# Shaping a minibinder against a putative pre-16S rRNA nuclease

The target, a putative pre-16S rRNA nuclease: MAEAGQRLILAFDYGTRRIGVAVGNEMLRSARELTPLTARDGIPDWNVVSRLLNEWQPDLLVVGLPLNMDGSESDMSTRARKFGNRLHGRFGKPCEMVDERGTTREAKLIAREAGHKGNYRQDSVDGIAAILILEGWFAHQEGLPGGRLSL

The starting binder, a helical protein of 63 residues: SPKEDFMLTNGMAFLRMRKEGLTNLTAKEKNELVEEVEKEVTEENKAELIEQAQKEMIEYSKQ

Modelled complex:
């Protein structure tokens, strides 16, 4: 059954200066970092994004959603939703938000602290964060409560 | 294309996991397996490997 497990997925860790990127495939359910995107006040160079999408031809885009712990929108989660909406609107690709509360949020904090201490190169920290978002999406597909968030 | 290369090596790794009975691999172990598979792909054998992987995926789907 060579079905939904065949999709190539790009994941994004949204930030106002840098956007982490990872690629994965549903069949193997593993993720690999890609070069982060540069952003200015939360806006990437859309030509660079276009080239990324043309290069990888993803079937699905996922974007991390950094909600406050109580489930309310943070400033960053509002910006992340806007980024996801712009990806969908500009490129016509399906785009889902991934609630980062719980293990994804905790793991991102650990990775950022390790990067601050010099255990990872700076660009690797962005890629790791995007990997964690994609792994969170895989976990949601396996039936965890609160699965994907629609745009 | 990077998509074609990515899907080939990930498909080969998946098939190898099934053939060798490797279960419950961590993300790190899966990535290491993909890296091993990548070393096996050459420009000379790539077309043959794509065809073989497609054939094996069809056989897997019949189970």
């Amino acid at each position: 059954m060579a079905e939904a497990g065949q999709r190539l997925i790009l994941a994004f860790d949204y930030g106002t200066r840098r956007i982490g990127v990872a690629v994965g495939n549903e069949m193997l359910r593993s993720a690999r970092e890609l070069t982060p995107l540069t952003a200015r006040d939360g806006i990437p160079d859309w030509n660079v994004v276009s080239r990324l999408l043309n290069e990888w031809q993803p079937d699905l885009l996922v974007v991390g959603l950094p909600l406050n712990m109580d489930g309310s929108e943070s400033d960053m989660s509002t910006r992340a939703r806007k980024f996801g909406n712009r990806l969908h609107g500009r490129f016509g690709k399906p785009c889902e938000m991934v609630d980062e509360r719980g293990t994804t949020r905790e793991a991102k904090l650990i990775a950022r602290e390790a990067g601050h201490k010099g255990n990872y190169r700076q660009d690797s920290v962005d890629g790791i964060a995007a990997i964690l978002i994609l792994e969170g999406w895989f976990a949601h597909q396996e039936g965890l409560p609160g699965g994907r968030l629609s745009l | 294309s990077p998509k074609e290369d990515f899907m080939l090596t990930n498909g080969m790794a998946f098939l190898r996991m099934r053939k060798e009975g490797l279960t419950n691999l961590t993300a790190k172990e899966k990535n290491e397996l993909v890296e091993e598979v990548e070393k096996e792909v050459t420009e000379e054998n790539k077309a043959e490997l794509i065809e073989q992987a497609q054939k094996e995926m069809i056989e897997y789907s019949k189970q």

The site on the target centres on a largely nonpolar patch formed by strand residues Leu8, Val23, Gly24 and Asn25, together with helical Trp56. On one side lies the target loop containing Gln57 and Asp59. On the other, a loop from Met27 to Arg32 offers hydrophobic side chains and hydrogen-bonding groups, with target Glu135 nearby.

All structures and binding outcomes described here come from computational prediction, and none has been measured. Each candidate is made from the current lead and compared with it, and its changes are carried forward only if it becomes the new lead.

## Helix 1 and the flanking target loops

The first candidate combines Lys3Ile and Met57Leu and is predicted to destabilize the complex. Binder Lys3, in helix 1, lies against target Leu8, Trp56 and Gln57, hydrogen-bonds to the Gln57 backbone and forms a salt bridge with Asp59. Isoleucine keeps only the Leu8 and Trp56 contacts, and binder Met7 loses target Leu8. In helix 3, Leu57 meets target Met27 just as methionine does. The lost polar bonds are the likeliest cause, although the changes are not tested separately.

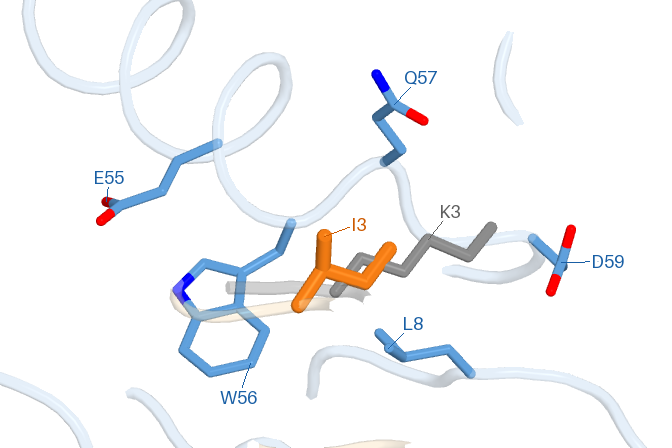
Lys3Ile near target Leu8, Trp56, Gln57 and Asp59, with the old side chain gray, the new one orange and target residues blue. Only one of the repeated predictions is pictured each time, with dashes for its possible hydrogen bonds; the text follows the consensus of the predictions, so the two can differ.

With Met17Phe and Lys30Pro, the modelled interface deteriorates. Binder Met17 only grazes target Leu28, and phenylalanine finds no lasting partner. In helix 2, proline retains Lys30's contacts with target Leu28 and Ser30 but cannot donate its hydrogen bond to the Leu28 backbone. Binder Lys3 also loses its salt bridge, suggesting that the disturbance spreads.

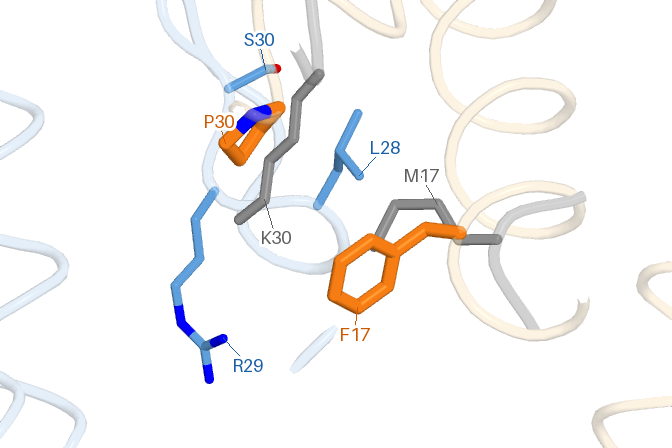
Lys30Pro and Met17Phe beside target Leu28, Arg29 and Ser30.

Lys3Glu with Ala13Pro is predicted to be very harmful. No reliable binding arrangement emerges, so any explanation rests on general chemistry. Glutamate would bring a negative charge toward target Asp59, while proline could disrupt helix 1 where it passes target Leu28.

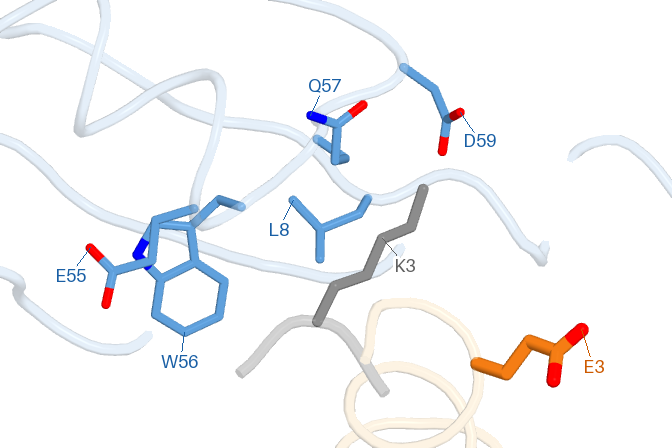
Lys3Glu, overlaid on the earlier design's pose, near target Leu8, Trp56, Gln57 and Asp59.

Met17Arg alone is predicted to destabilize the complex. Arginine turns a glancing contact with target Leu28 into a hydrogen bond to its backbone, and the binder shifts. Binder Phe14 gains contact with Leu28, and Lys30 gains bonds to target Arg29 and Glu135. However, binder Lys3 loses its salt bridge and Phe6 leaves target Leu8. The gains on one side apparently fail to repay the losses on the other.

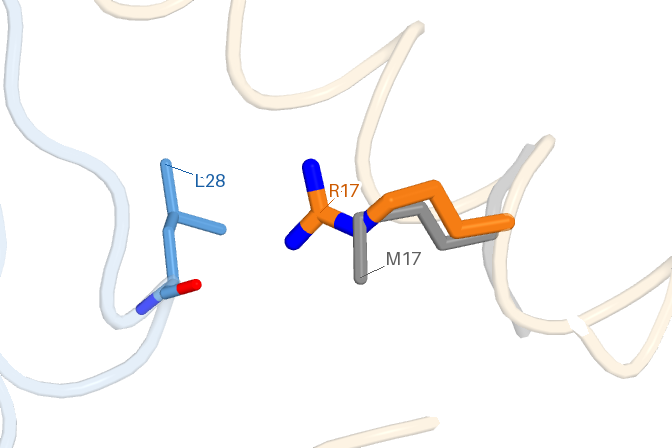
Met17Arg beside target Leu28, with the old binder overlaid on the new pose.

Lys3Arg with Ala27Ser is predicted to stabilize the complex. Arginine preserves the hydrogen bond to target Gln57 and the salt bridge with Asp59. In helix 2, where alanine scarcely reaches target Glu135, serine hydrogen-bonds to that residue and to the backbone of target Ala31, while resting against Ser30. A small hydroxyl group seems well suited to this polar spot, though either change may contribute. This candidate becomes the current lead.

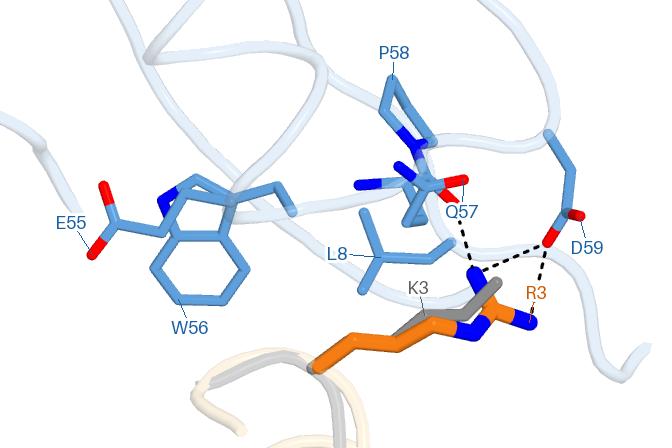
Lys3Arg among target Leu8, Trp56, Gln57 and Asp59.

## The rim of the interface

Pro2Ile is predicted to be helpful. Both side chains sit against target Glu55 and Trp56, and farther along helix 1, Phe14 gains contact with target Leu28. Branched, hydrophobic isoleucine may cover the tryptophan better or let the helix settle differently. Ile2 joins Arg3 and Ser27 in the current lead.

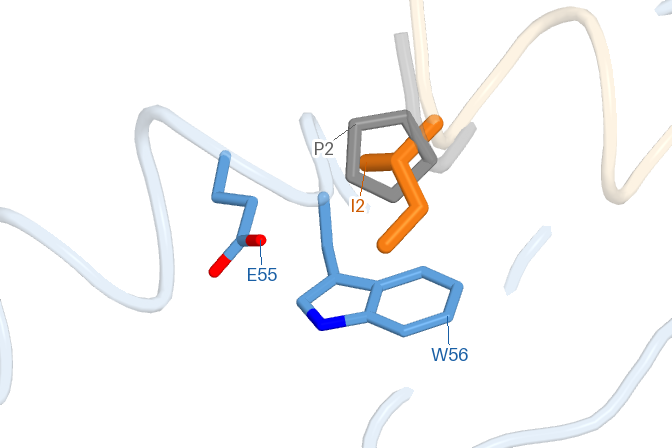
Pro2Ile beside target Glu55 and Trp56.

Gly11Leu is predicted to be harmless, with no clear benefit. Glycine has no consistent contact, and leucine only brushes target Gln6 and Met27. Binder Arg3 gains packing against target Gln57, while Phe14 loses target Leu28. There appears to be room here but little to grip, and the change is not kept.

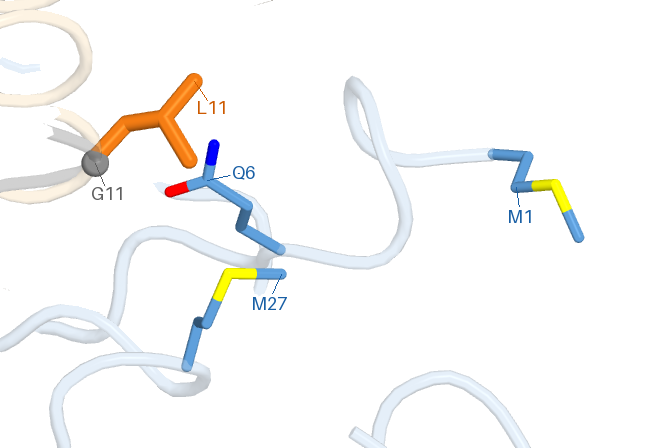
Gly11Leu near target Met1, Gln6 and Met27.

Ser61Leu leaves the modelled interface essentially unchanged. Serine, near the end of helix 3, has no regular partner, and leucine just skims target Met27, probably burying too little surface to matter. The current lead keeps Ser61.

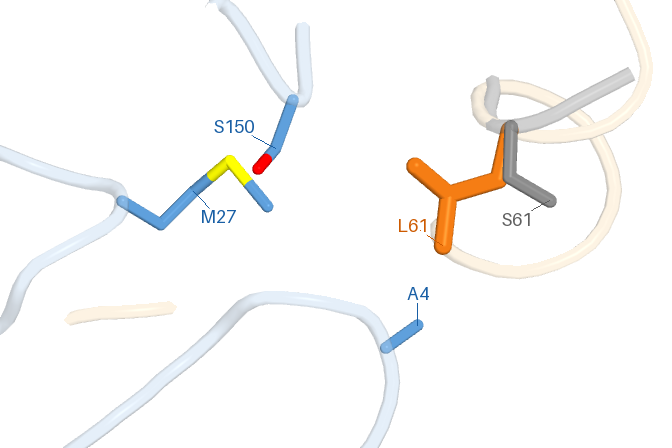
Ser61Leu with target Ala4, Met27 and Ser150.

## The central patch and its polar neighbours

Ala13Lys with Phe14Tyr is predicted to destabilize the complex severely. In the current lead, Ala13 rests on target Leu28, and Phe14 covers target Met27 and Leu28. The candidate cannot be placed with confidence. A long, charged side chain and an added hydroxyl could each fit poorly against this nonpolar pair.

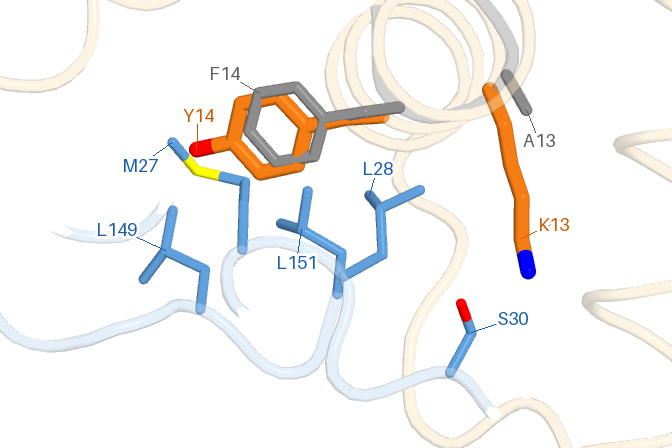
Phe14Tyr and Ala13Lys near target Met27, Leu28 and Ser30.

Arg3Lys and Ser27Ala restore two starting residues, and the modelled interface deteriorates. Lysine keeps the bonds to target Gln57 and Asp59. Alanine gives up the hydrogen bonds to target Ala31 and Glu135, and binder Asn31 loses one to target Ser30. This points toward serine as the more valuable residue, but the two positions again change together.

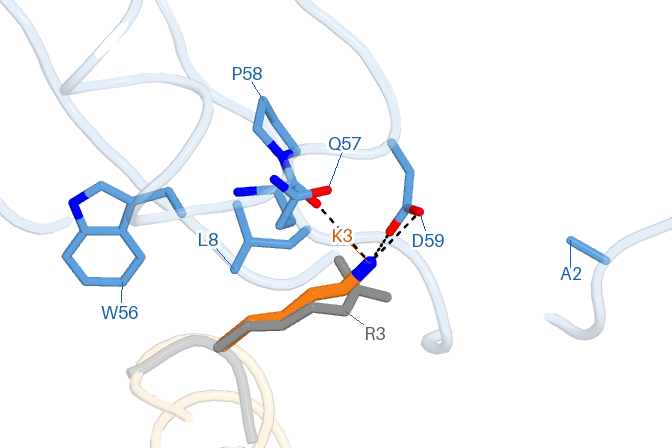
Arg3Lys beside target Leu8, Trp56, Gln57 and Asp59.

Arg3Leu with Phe14Trp is predicted to be harmful. Leucine touches target Trp56 and Gln57 but can form neither of arginine's polar bonds, echoing the earlier isoleucine. Tryptophan covers the same target Met27 and Leu28 as phenylalanine, so its bulk brings no new partner. Binder Phe6 also loses target Asn25.

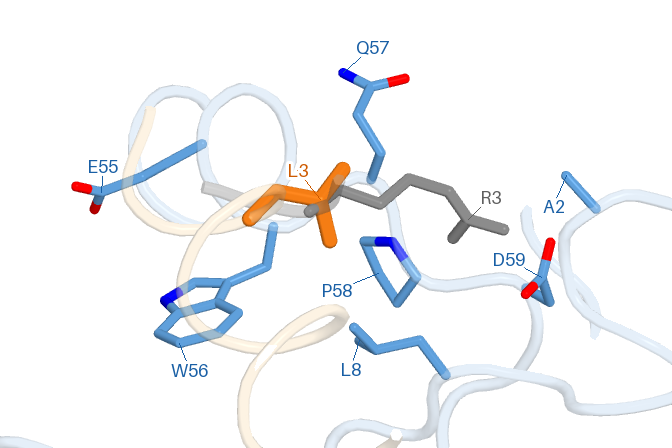
Arg3Leu near target Leu8, Trp56, Gln57 and Asp59.

Pairing Phe6Ile with Phe14Trp is also predicted to destabilize the complex. The ring of binder Phe6 spans target Leu8, Val23, Gly24, Asn25, Arg32 and Trp56, whereas isoleucine reaches only Trp56. Binder Arg3 and Met7 both lose target Leu8, while Trp14 keeps phenylalanine's partners. An underfilled central patch is a plausible cause, though tryptophan may share the cost.

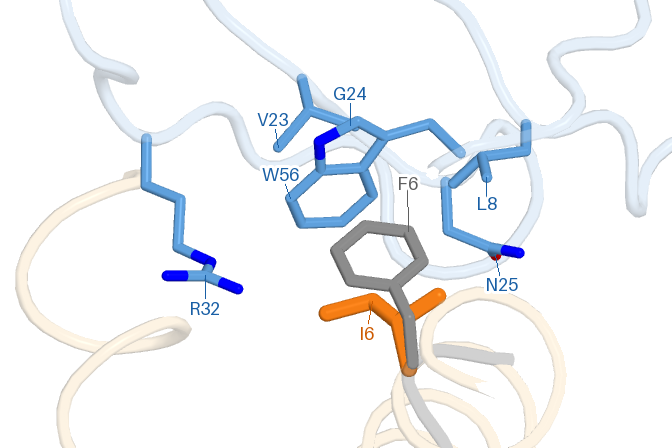
Phe6Ile with target Leu8, Val23, Gly24, Asn25, Arg32 and Trp56.

With Arg3Met and Phe6Leu, the modelled interface deteriorates sharply. The binder's position is too uncertain for contacts to be read. Methionine lacks the charge that pairs with target Asp59, and leucine lacks the broad ring, so two neighbouring anchors may weaken at once.

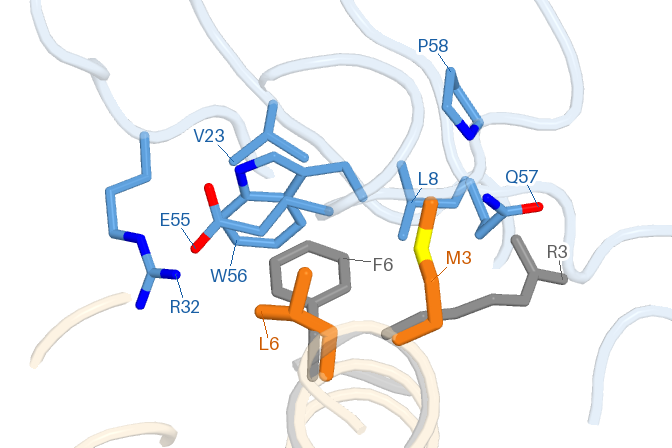
Arg3Met and Phe6Leu, overlaid on the earlier design's pose, near target Leu8, Val23, Trp56 and Gln57.

Lys30Thr on its own is predicted to be harmful. Threonine still lies against target Leu28 and Ser30 but misses the hydrogen bond to the Leu28 backbone, as proline does. Binder Ser27 also loses its hold on target Ser30 and Ala31. Lysine's reach probably helps to seat helix 2 along this loop.

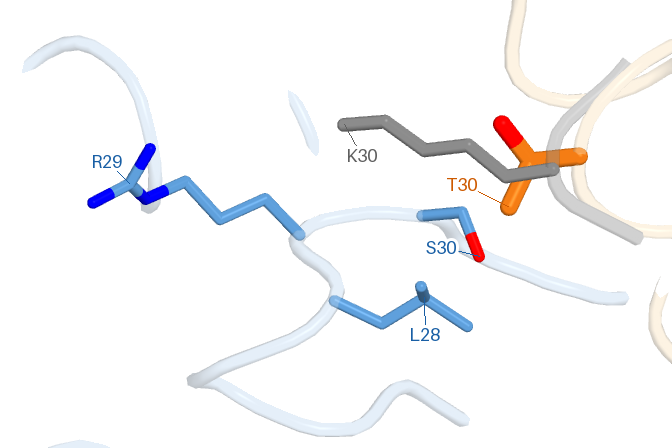
Lys30Thr beside target Leu28, Arg29 and Ser30.

The binder changes Leu8Arg and Phe14Leu are together predicted to be very harmful. Neither residue at binder position 8 steadily engages the target, and Leu14 still meets target Met27 and Leu28. The contacts do not explain so large an effect.

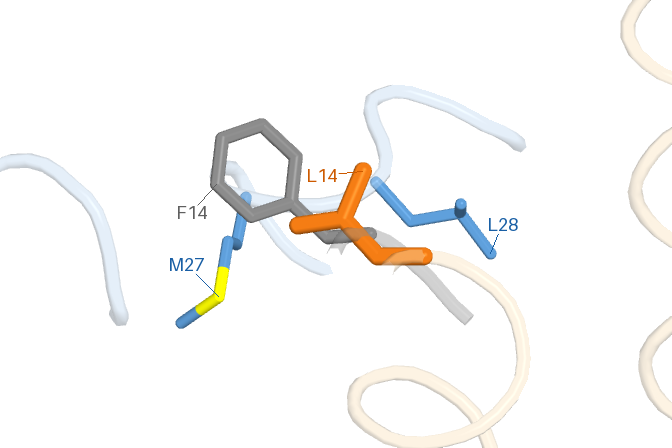
Phe14Leu beside target Met27 and Leu28.

Arg3Lys with Asn10Leu is predicted to destabilize the complex greatly. Lysine retains arginine's polar bonds, and leucine, like asparagine, touches target Asn25 and Leu28. The losses appear elsewhere: binder Phe6 leaves target Asn25, and binder Ser27 and Asn31 lose their interactions with target Ser30. Compact, polar Asn10 may allow a fit that leucine disturbs, but its role is not isolated.

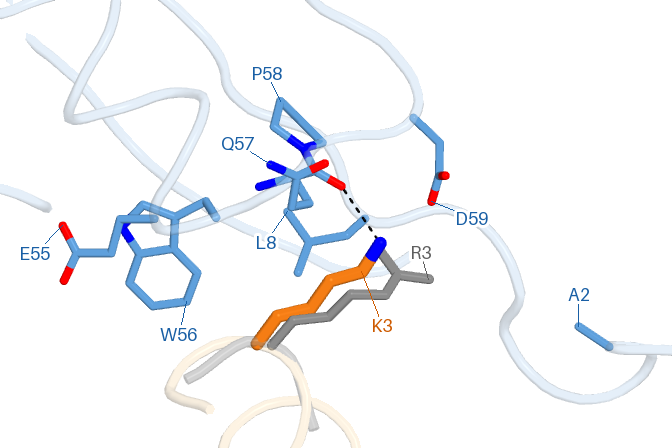
Arg3Lys with target Leu8, Glu55, Trp56, Gln57 and Asp59.

When Phe6Leu is combined with Gln54Ile, the modelled interface deteriorates badly. Leucine keeps target Leu8, Val23 and Trp56 but gives up Gly24, Asn25 and Arg32, and binder Phe14 loses target Leu28. Binder position 54 has no persistent target contact in either form. The missing ring is again a likely cause, although Ile54 could affect the binder's own fold.

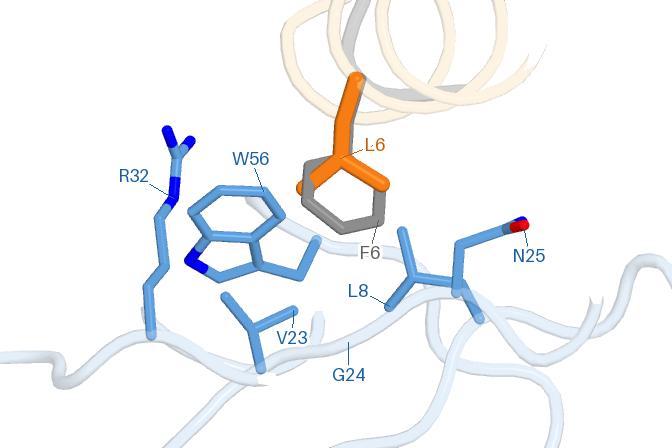
Phe6Leu among target Leu8, Val23, Gly24, Asn25, Arg32 and Trp56.

## Helices 2 and 3 near target Arg32 and Met27

Glu35Asp with Ser61Leu is predicted to stabilize the complex. Binder Glu35 has no steady partner, but the shorter aspartate forms a salt bridge with target Arg32. Binder Asn31 now also lies against that arginine and hydrogen-bonds to it through its own backbone. Leu61 makes no lasting contact and is neutral when tried alone, so Asp35 probably supplies the gain. Both changes enter the current lead.

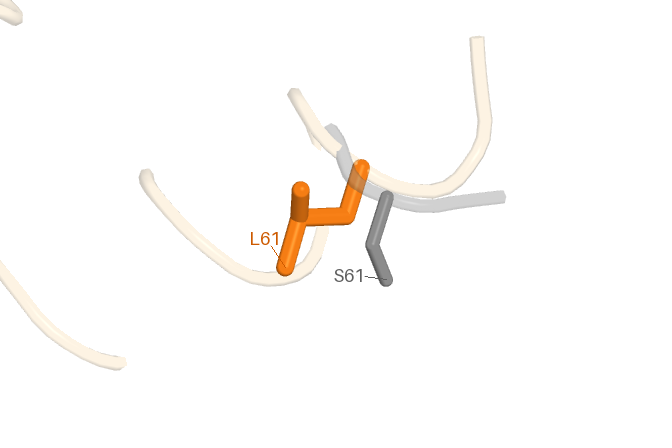
Ser61Leu, with no target residue close enough to be drawn.

Arg3Lys with Met57Pro is predicted to be harmful. Lysine once more preserves the bonds to target Gln57 and Asp59. Proline loses methionine's contact with target Met27 and may distort helix 3. Every candidate that restores Lys3 fares worse, however, so a cost from lysine cannot be excluded.

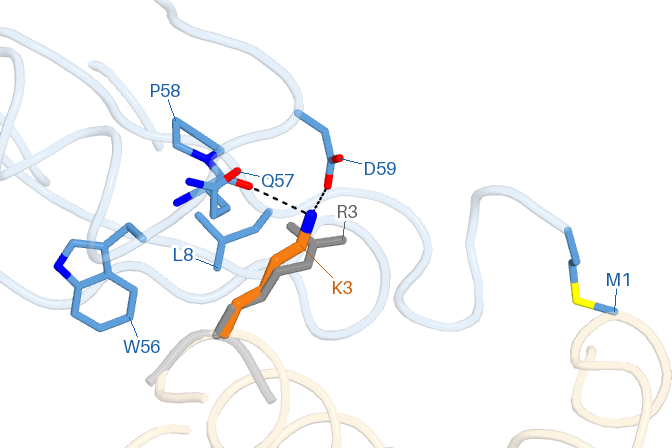
Arg3Lys near target Leu8, Trp56, Gln57, Pro58 and Asp59.

## The interface as a whole

The best design carries Pro2Ile, Lys3Arg, Ala27Ser, Glu35Asp and Ser61Leu. Its modelled interface improves greatly on the starting one and is predicted with confidence.

Its sequence: SIREDFMLTNGMAFLRMRKEGLTNLTSKEKNELVDEVEKEVTEENKAELIEQAQKEMIEYLKQ

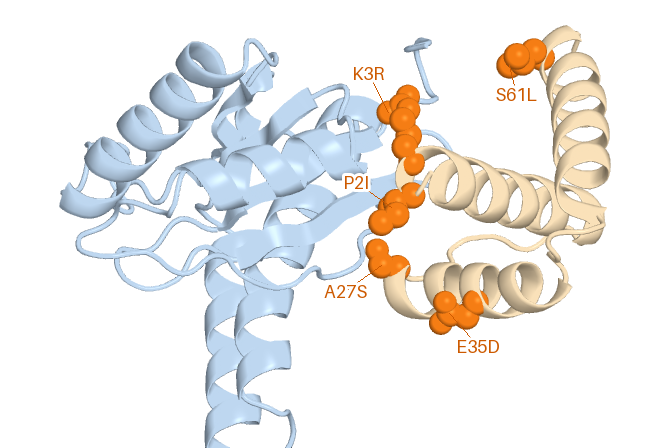
The whole final complex, with the target pale blue, the binder pale orange and side chains that differ from the start as orange spheres.

Along binder helix 1, the predictions favor phenylalanine at position 6 to span the central patch, and hydrophobic isoleucine at position 2 against target Trp56. They favor a long, positive side chain at position 3, arginine in the best design, to reach target Gln57 and Asp59. Binder Met7, Asn10, a small Ala13 and Phe14 continue this face toward target Met27 and Leu28, supported by Met57 from helix 3.

Along helix 2, they favor polar side chains of suitable length. Ser27 bonds to target Ala31 and Glu135, Lys30 reaches the backbone of target Leu28 and Arg29, Asn31 follows the same loop, and Asp35 pairs with target Arg32.

The predictions disfavor threonine at position 30 and arginine at position 17. On the less direct evidence of paired changes, they also argue against removing the positive charge at position 3, replacing Phe6, Asn10 or Phe14, putting lysine at position 13, or placing proline within the helices. Extra hydrophobic bulk at positions 11 and 61 is tolerated but offers no predicted gain by itself.